Researcher: The target is Group-specific protein from Cytobacillus: MNKGFYIMTEACPALNFFIYIQNIYGNQTKKSEHRFPYMIREYAFSQNFEDSYKEKWAETVQLVAENRFNGEKLFYNHKNFFFEGLFMDHTSFNEVYQSFKVWWQSLTGELAVTKTVDEEIRNIYRDLPESSPRKTLFVQVIYDDCFLGDLMSQPYFCIVTMEQCLHGKEKLLQFVRKSMR

The starting minibinder is: SAEEIQKETELELQRILNRLIMLAIVWKLKVSAGIYDEYTEQLAEDVEEGSEEILEFIEENSGKRISDEVFEDALERVEDIIELANELEEIANS

Here is the predicted structure of the unmutated complex.
């Protein structure tokens, strides 16, 4: 019989764009070093960037947890959400947004991020108990650590990095067990 | 204008080089997870380091006049890195 428990993985453009913005900001302000992407100029970030970032990250996580398509809708149809409170001017924002979009739509973007974890997800399926609940765990993959926002797990919803998936089979199992509770 | 064309070219190069850097990052993660070997790691490091060096050069010279000879050398270096990235892709598909 089927186990009935499913794990759905995807890489949300909204969440990953926040990681992209975080890394540009962190590299520029020396709160991080050499995190992808490497930009050749400095951008104008708002004075309240970190507070605004935390609030918008939390709201985005909630929207994606409610409906996995909300991230795509937010990123493509509501660009101003990522501008307001984070950037001082539209020139800075538009360059960052277009650079992310070009990367995300390339073979090394969304596709590479989601495919990086496929084998570990298959391994978790092999280890699931036969009496697993009939539910789906939604796993959102981000390409790098989030140091400005709370990863926030919820029943049947978690956010993991590529590194956590590749190096931490036990960490993924912990998220699965937590979600089953 | 020539200044606008140079700025647009620098942005396009930034985008190309960042895609190469992410490719290298993903391969290095797979190597560290035991999926691929040390040869693959060396190729990925060469792609990443080479791409970062060109980005640093562009950043240092942004807003300055660059001779045609120096610019063409940078483009040849980008092409060399793309060939290394193609070698990585061939390994994955073999």
């Amino acid at each position: 019989m089927n186990k009935g428990f499913y794990i759905m993985t995807e890489a949300c453009p909204a969440l990953n764009f926040f990681i992209y913005i975080q890394n540009i900001y962190g590299n520029q302000t020396k709160k991080s070093e050499h995190r992808f992407p490497y930009m050749i100029r400095e951008y104008a970030f708002s004075q309240n960037f970190e507070d605004s970032y935390k609030e918008k990250w939390a709201e985005t996580v909630q929207l994606v947890a409610e409906n996995r398509f909300n991230g795509e809708k937010l990123f493509y149809n509501h660009k101003n959400f990522f501008f307001e409170g984070l950037f001082m001017d539209h020139t800075s924002f538009n360059e960052v947004y277009q650079s992310f979009k070009v990367w995300w739509q390339s073979l090394t973007g969304e596709l590479a991020v989601t495919k990086t974890v496929d084998e570990e997800i298959r391994n978790i399926y092999r280890d699931l108990p036969e009496s697993s609940p009939r539910k789906t765990l939604f796993v959102q993959v981000i390409y790098d650590d989030c140091f400005l926002g709370d990863l926030m797990s919820q029943p049947y919803f978690c956010i993991v990095t590529m590194e956590q998936c590749l190096h931490g089979k036990e960490k993924l199992l912990q998220f699965v067990r937590k979600s089953m509770r | 204008s020539a200044e606008e064309i140079q700025k647009e070219t620098e942005l396009e190069l930034q985008r190309i080089l960042n895609r190469l850097i992410m490719l290298a990052i993903v391969w290095k993660l797979k190597v560290s997870a035991g999926i691929y070997d040390e040869y693959t790691e060396q190729l990925a490091e060469d792609v990443e380091e080479g791409s970062e060096e060109i980005l640093e050069f562009i950043e240092e010279n942004s807003g300055k006049r660059i001779s045609d000879e120096v610019f063409e050398d940078a483009l040849e270096r980008v092409e060399d890195i793309i060939e290394l990235a193609n070698e990585l892709e061939e390994i994955a598909n073999s």

Modeller: All structures and binding effects here are inferred by computation, not observed in experiments.

Researcher: The first trial is E59D, in binder helix 2. What happens?

Modeller: It is predicted to destabilize the complex greatly. Both side chains touch target I40, but binder R19 loses contact with target W103. Aspartate keeps the charge and is only one carbon shorter, so the contacts hardly explain so large an effect. E59 stays.

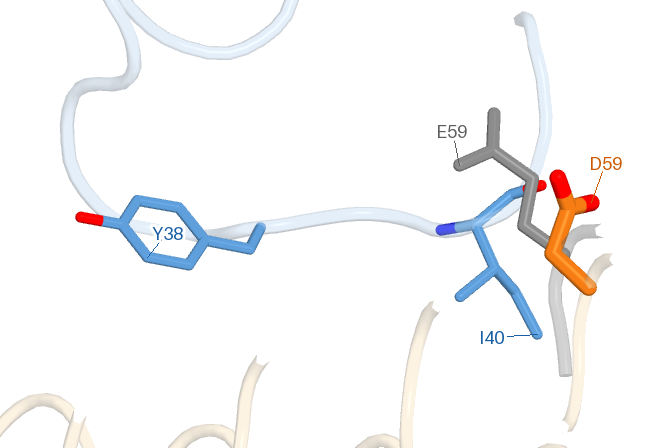
E59D beside target Y38 and I40, with the old side chain gray, the new one orange and target residues blue. The close-ups each come from a single predicted structure, whose polar contacts are dashed; the text follows the consensus of the predictions, so the two can differ.

Researcher: What about R15Y, in helix 1?

Modeller: Predicted binding is essentially unchanged. Arginine hydrogen-bonds to target S99 and rests against V102, whereas tyrosine lies against both without that bond. Binder R19 also loses target W103. Ring contact may offset these losses, and the starting design remains the incumbent.

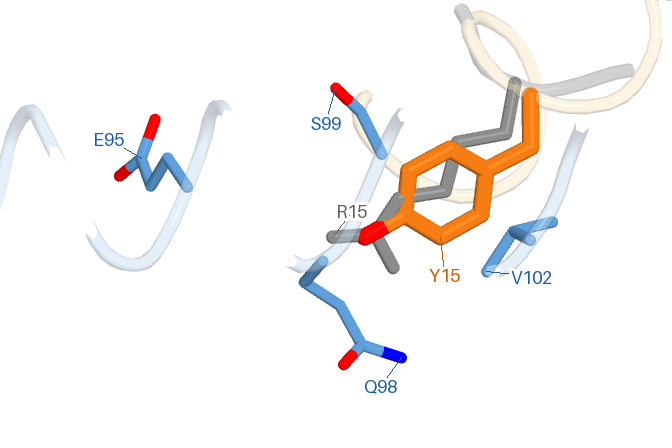
R15Y with target E95, Q98, S99 and V102.

Researcher: And R15F/M22Y/L55F, spanning both helices?

Modeller: The calculation strongly disfavors it, so it is dropped. In the incumbent, binder R15 meets target S99 and V102, L55 meets target Y38, and M22 sits among target F36, W103, T108 and Y143. The variant cannot be placed reliably on the target, and no single edit can be blamed.

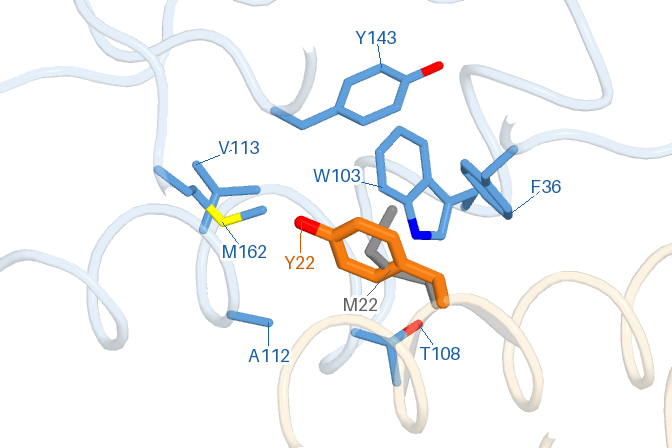
M22Y among target F36, W103, T108 and Y143.

Researcher: How does M22F fare alone?

Modeller: It is predicted to stabilize the complex and gives a new incumbent. Phenylalanine keeps methionine's contacts with target F36, W103 and Y143, gives up T108, and reaches V113 and M162. A rigid, nonpolar ring probably fills this aromatic-rich pocket more completely than a slender, flexible chain.

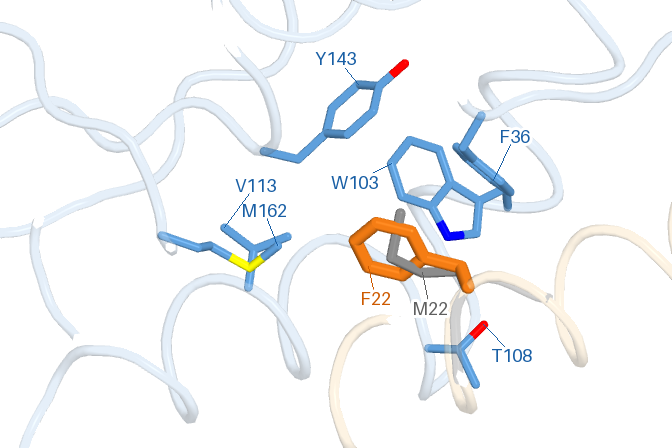
M22F with target F36, W103, V113, Y143 and M162.

Researcher: What does N18I/I25W/L29M do along helix 1?

Modeller: Predicted binding is much weaker, and the incumbent stands. Binder position 18 keeps target F36 but loses P37 and the hydrogen bond to Y38's backbone, which isoleucine's side chain cannot make. Position 25 shifts from target F36 to Y143 and D144, while 29 retains target M162 and L166. Among other shifts, binder Q14 loses its bond to the backbone of target I40. A loosened hold on that loop may be responsible, though the edits are not separated.

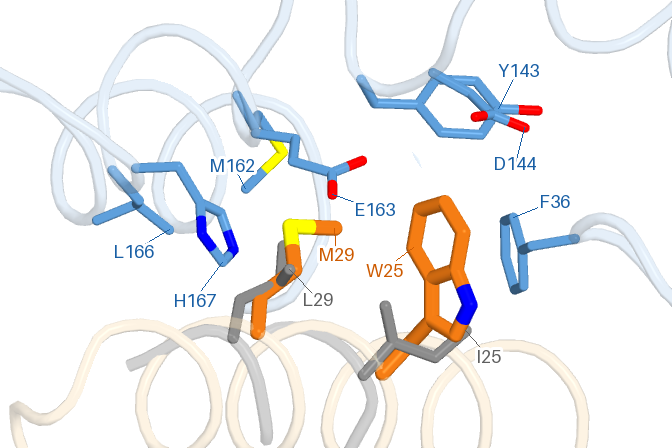
L29M and I25W with target F36, Y143, D144, M162 and L166.

Researcher: And I21F, on the same helix?

Modeller: The calculation disfavors it, so I21 stays. Isoleucine touches target Y38, whereas phenylalanine turns to F36. Binder I25 loses target F36 and binder L11 loses target E95, although binder E59 gains target Y38. The larger ring may displace its neighbor I25.

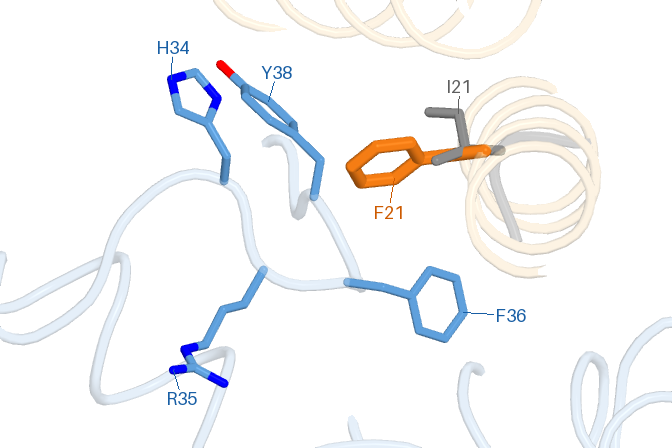
I21F near target H34, R35, F36 and Y38.

Researcher: What comes of F22L?

Modeller: It is predicted to destabilize the complex severely, and F22 is kept. No dependable bound arrangement emerges, so there are no new contacts to compare. Leucine is hydrophobic too, but presumably cannot span the target pocket from F36 and W103 to V113 and M162.

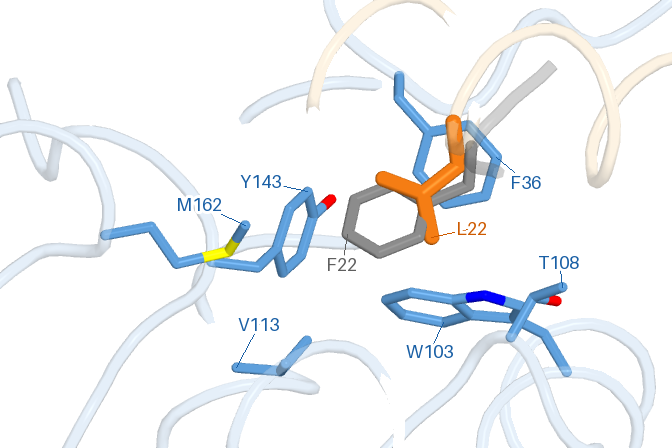
F22L among target F36, W103, V113, Y143 and M162.

Researcher: And F22I?

Modeller: Predicted binding is again much weaker, leaving F22 in place. Isoleucine reaches target F36 and W103 but misses V113, Y143 and M162, and binder L11 and I25 lose their contacts too. Alongside the methionine and leucine results, this suggests that the pocket selects for size and shape as well as hydrophobicity.

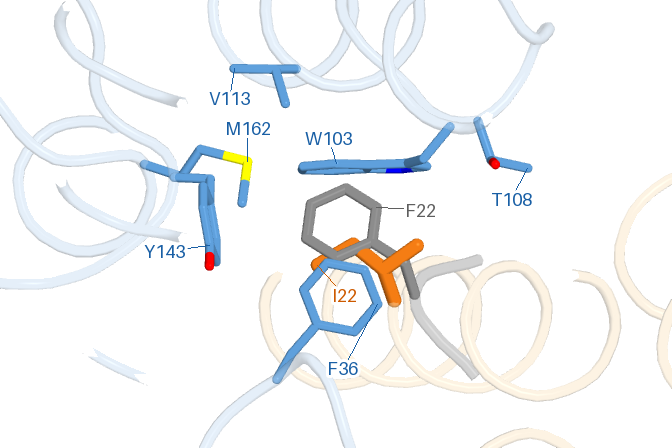
F22I among target F36, W103, V113, Y143 and M162.

Researcher: What about L11N, earlier in helix 1?

Modeller: The calculation is indifferent, and the edit is not kept. Leucine's contact with target E95 gives way to a hydrogen bond from asparagine to target R41, while binder K7 gains a salt bridge with target E95. The polar interactions seem to be an even trade.

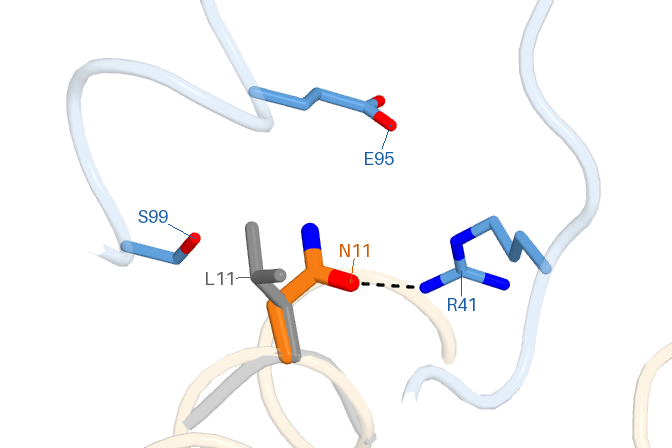
L11N with target R41, E95 and S99.

Researcher: And K7Y, a helical turn before it?

Modeller: Predicted binding stays about level, so K7 remains. Lysine lies against target R41, bringing positive charges together. Tyrosine keeps that contact, removes the charge and hydrogen-bonds to target E95. The contacts don't explain why this attractive chemistry brings no gain.

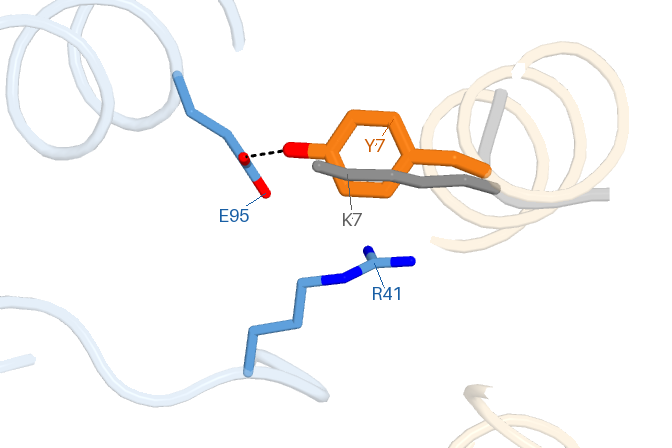
K7Y beside target R41 and E95.

Researcher: How does I21K/F22Y/V26F come out?

Modeller: It is heavily disfavored by the calculation and discarded. In the incumbent, I21 touches target Y38, F22 fills the pocket, and V26 grazes target T116 and M162. The variant has no trustworthy placement. Added charge, a buried hydroxyl or extra bulk could each matter. Both variants carrying Y22 fare badly, but neither isolates it.

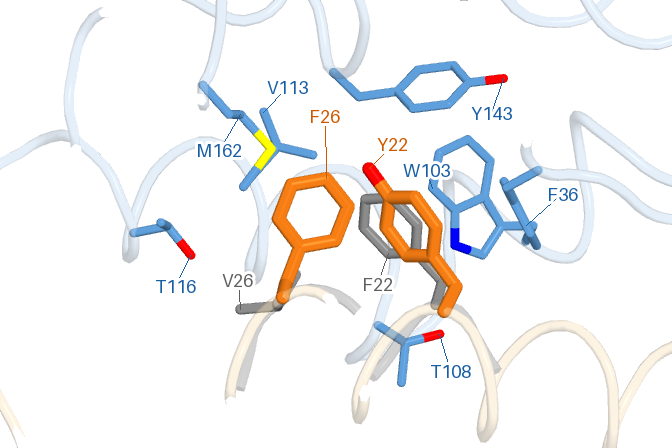
F22Y and V26F with target F36, W103, T116, Y143 and M162.

Researcher: What does Q14M do, in helix 1?

Modeller: It leaves the predicted stability much the same and is not adopted. Methionine preserves glutamine's contacts with target M39 and I40 but cannot form its hydrogen bond to the I40 backbone. That bond appears dispensable when a nonpolar chain of similar length takes over.

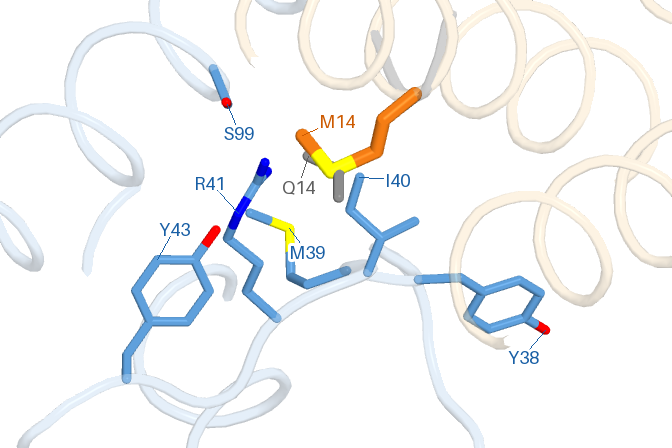
Q14M beside target Y38, M39, I40 and R41.

Researcher: And I58L, in helix 2?

Modeller: Predicted binding is stronger, and L58 joins F22 in the incumbent. Both isomers touch target I40, so the contacts alone don't account for it. Leucine branches farther from the backbone, which may improve the fit or suit the helix better.

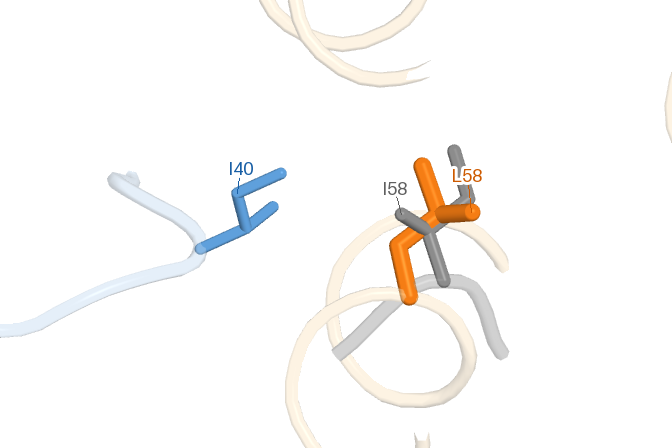
I58L next to target I40.

Researcher: What does R15Y do on this incumbent?

Modeller: The calculation shows no real preference, so R15 stays. Arginine here touches only target V102, and tyrosine adds S99. Binder R19 gains target S106 while binder L55 loses target Y38, changes that may cancel.

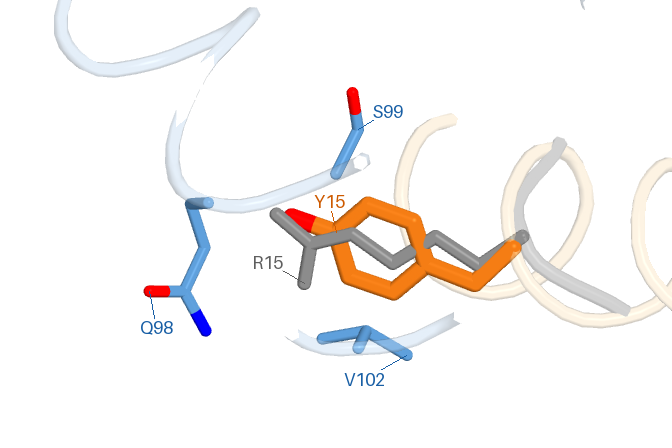
R15Y with target Q98, S99 and V102.

Researcher: And the combination R15Y/E52I/A74I?

Modeller: It is favored by the calculation, and all three edits enter the incumbent. Y15 again meets target S99 and V102, with the same shifts at binder R19 and L55. In helix 2, E52 has no steady partner, whereas I52 rests against target Y38. Position 74, in helix 3, makes no lasting target contact either way. Since R15Y alone is neutral, nonpolar cover for target Y38 is a plausible cause, but A74I or the combination could also be responsible.

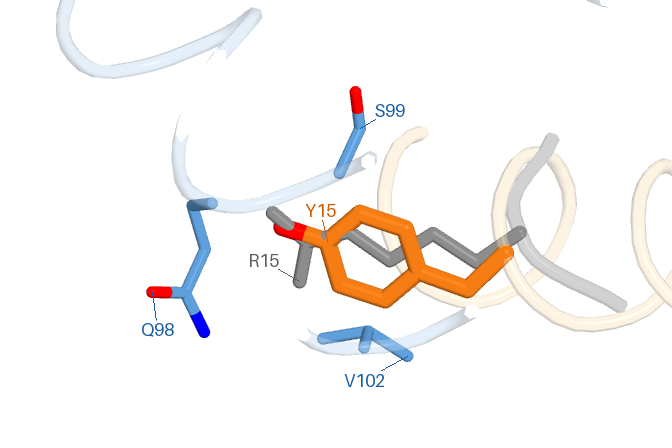
R15Y, from the combined edit, with target Q98, S99 and V102.

Researcher: What about R19N/V26T/L55W?

Modeller: Predicted binding hardly moves, and the incumbent holds. Binder position 19 gives up target W103 and forms hydrogen bonds to S106 and T108. Position 26 moves from target T116 to M162. Where L55 only brushes target Y38 and I40, tryptophan contacts target H34, Y38 and M39 and hydrogen-bonds to the backbone of the latter two. Binder K30 gains target T116, and binder N18 loses target P37. The cost of stripping water from polar groups may offset the added interactions.

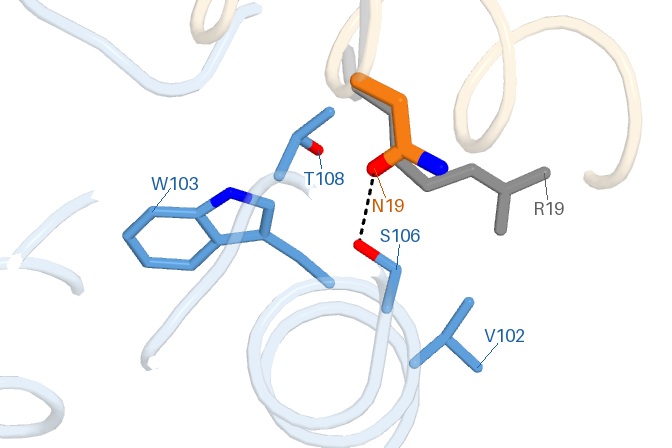
R19N with target V102, W103, S106 and T108.

Researcher: Which design is best overall?

Modeller: The one carrying R15Y/M22F/E52I/I58L/A74I, whose predicted binding is far stronger than the start's, with a confidently modelled interface. Its sequence is: SAEEIQKETELELQYILNRLIFLAIVWKLKVSAGIYDEYTEQLAEDVEEGSIEILEFLEENSGKRISDEVFEDILERVEDIIELANELEEIANS

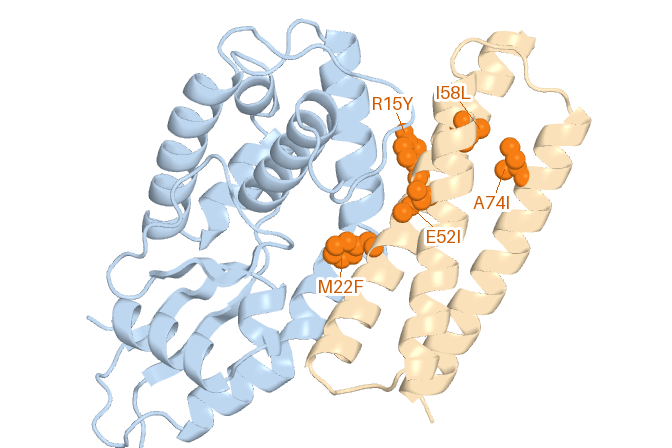
The whole final complex, with the target pale blue, the binder pale orange and side chains that differ from the start as orange spheres.

Researcher: So what does this target want from a binder?

Modeller: The predictions favor a helix that places phenylalanine at position 22 in the target pocket of F36, W103, V113, Y143 and M162. Beside it, the target loop from F36 to I40 takes backbone hydrogen bonds from binder N18 and Q14, though methionine can replace the latter. Aliphatic side chains cover that loop: binder I21 and I52 on target Y38, I25 on target F36, and L58 on target I40, which binder E59 also touches. Farther along, binder L29 meets target M162, E163 and L166, and binder S32 hydrogen-bonds to target H167.

Binder positions 7, 11 and 15 tolerate the single edits tried, and extra hydrogen bonds do not by themselves promise stronger predicted binding. The calculation argues against smaller aliphatic residues at 22, phenylalanine at 21 and aspartate at 59. Tyrosine at 22, isoleucine at 18 and bulky rings at 25 or 26 also deserve caution, although they appear only in combined edits.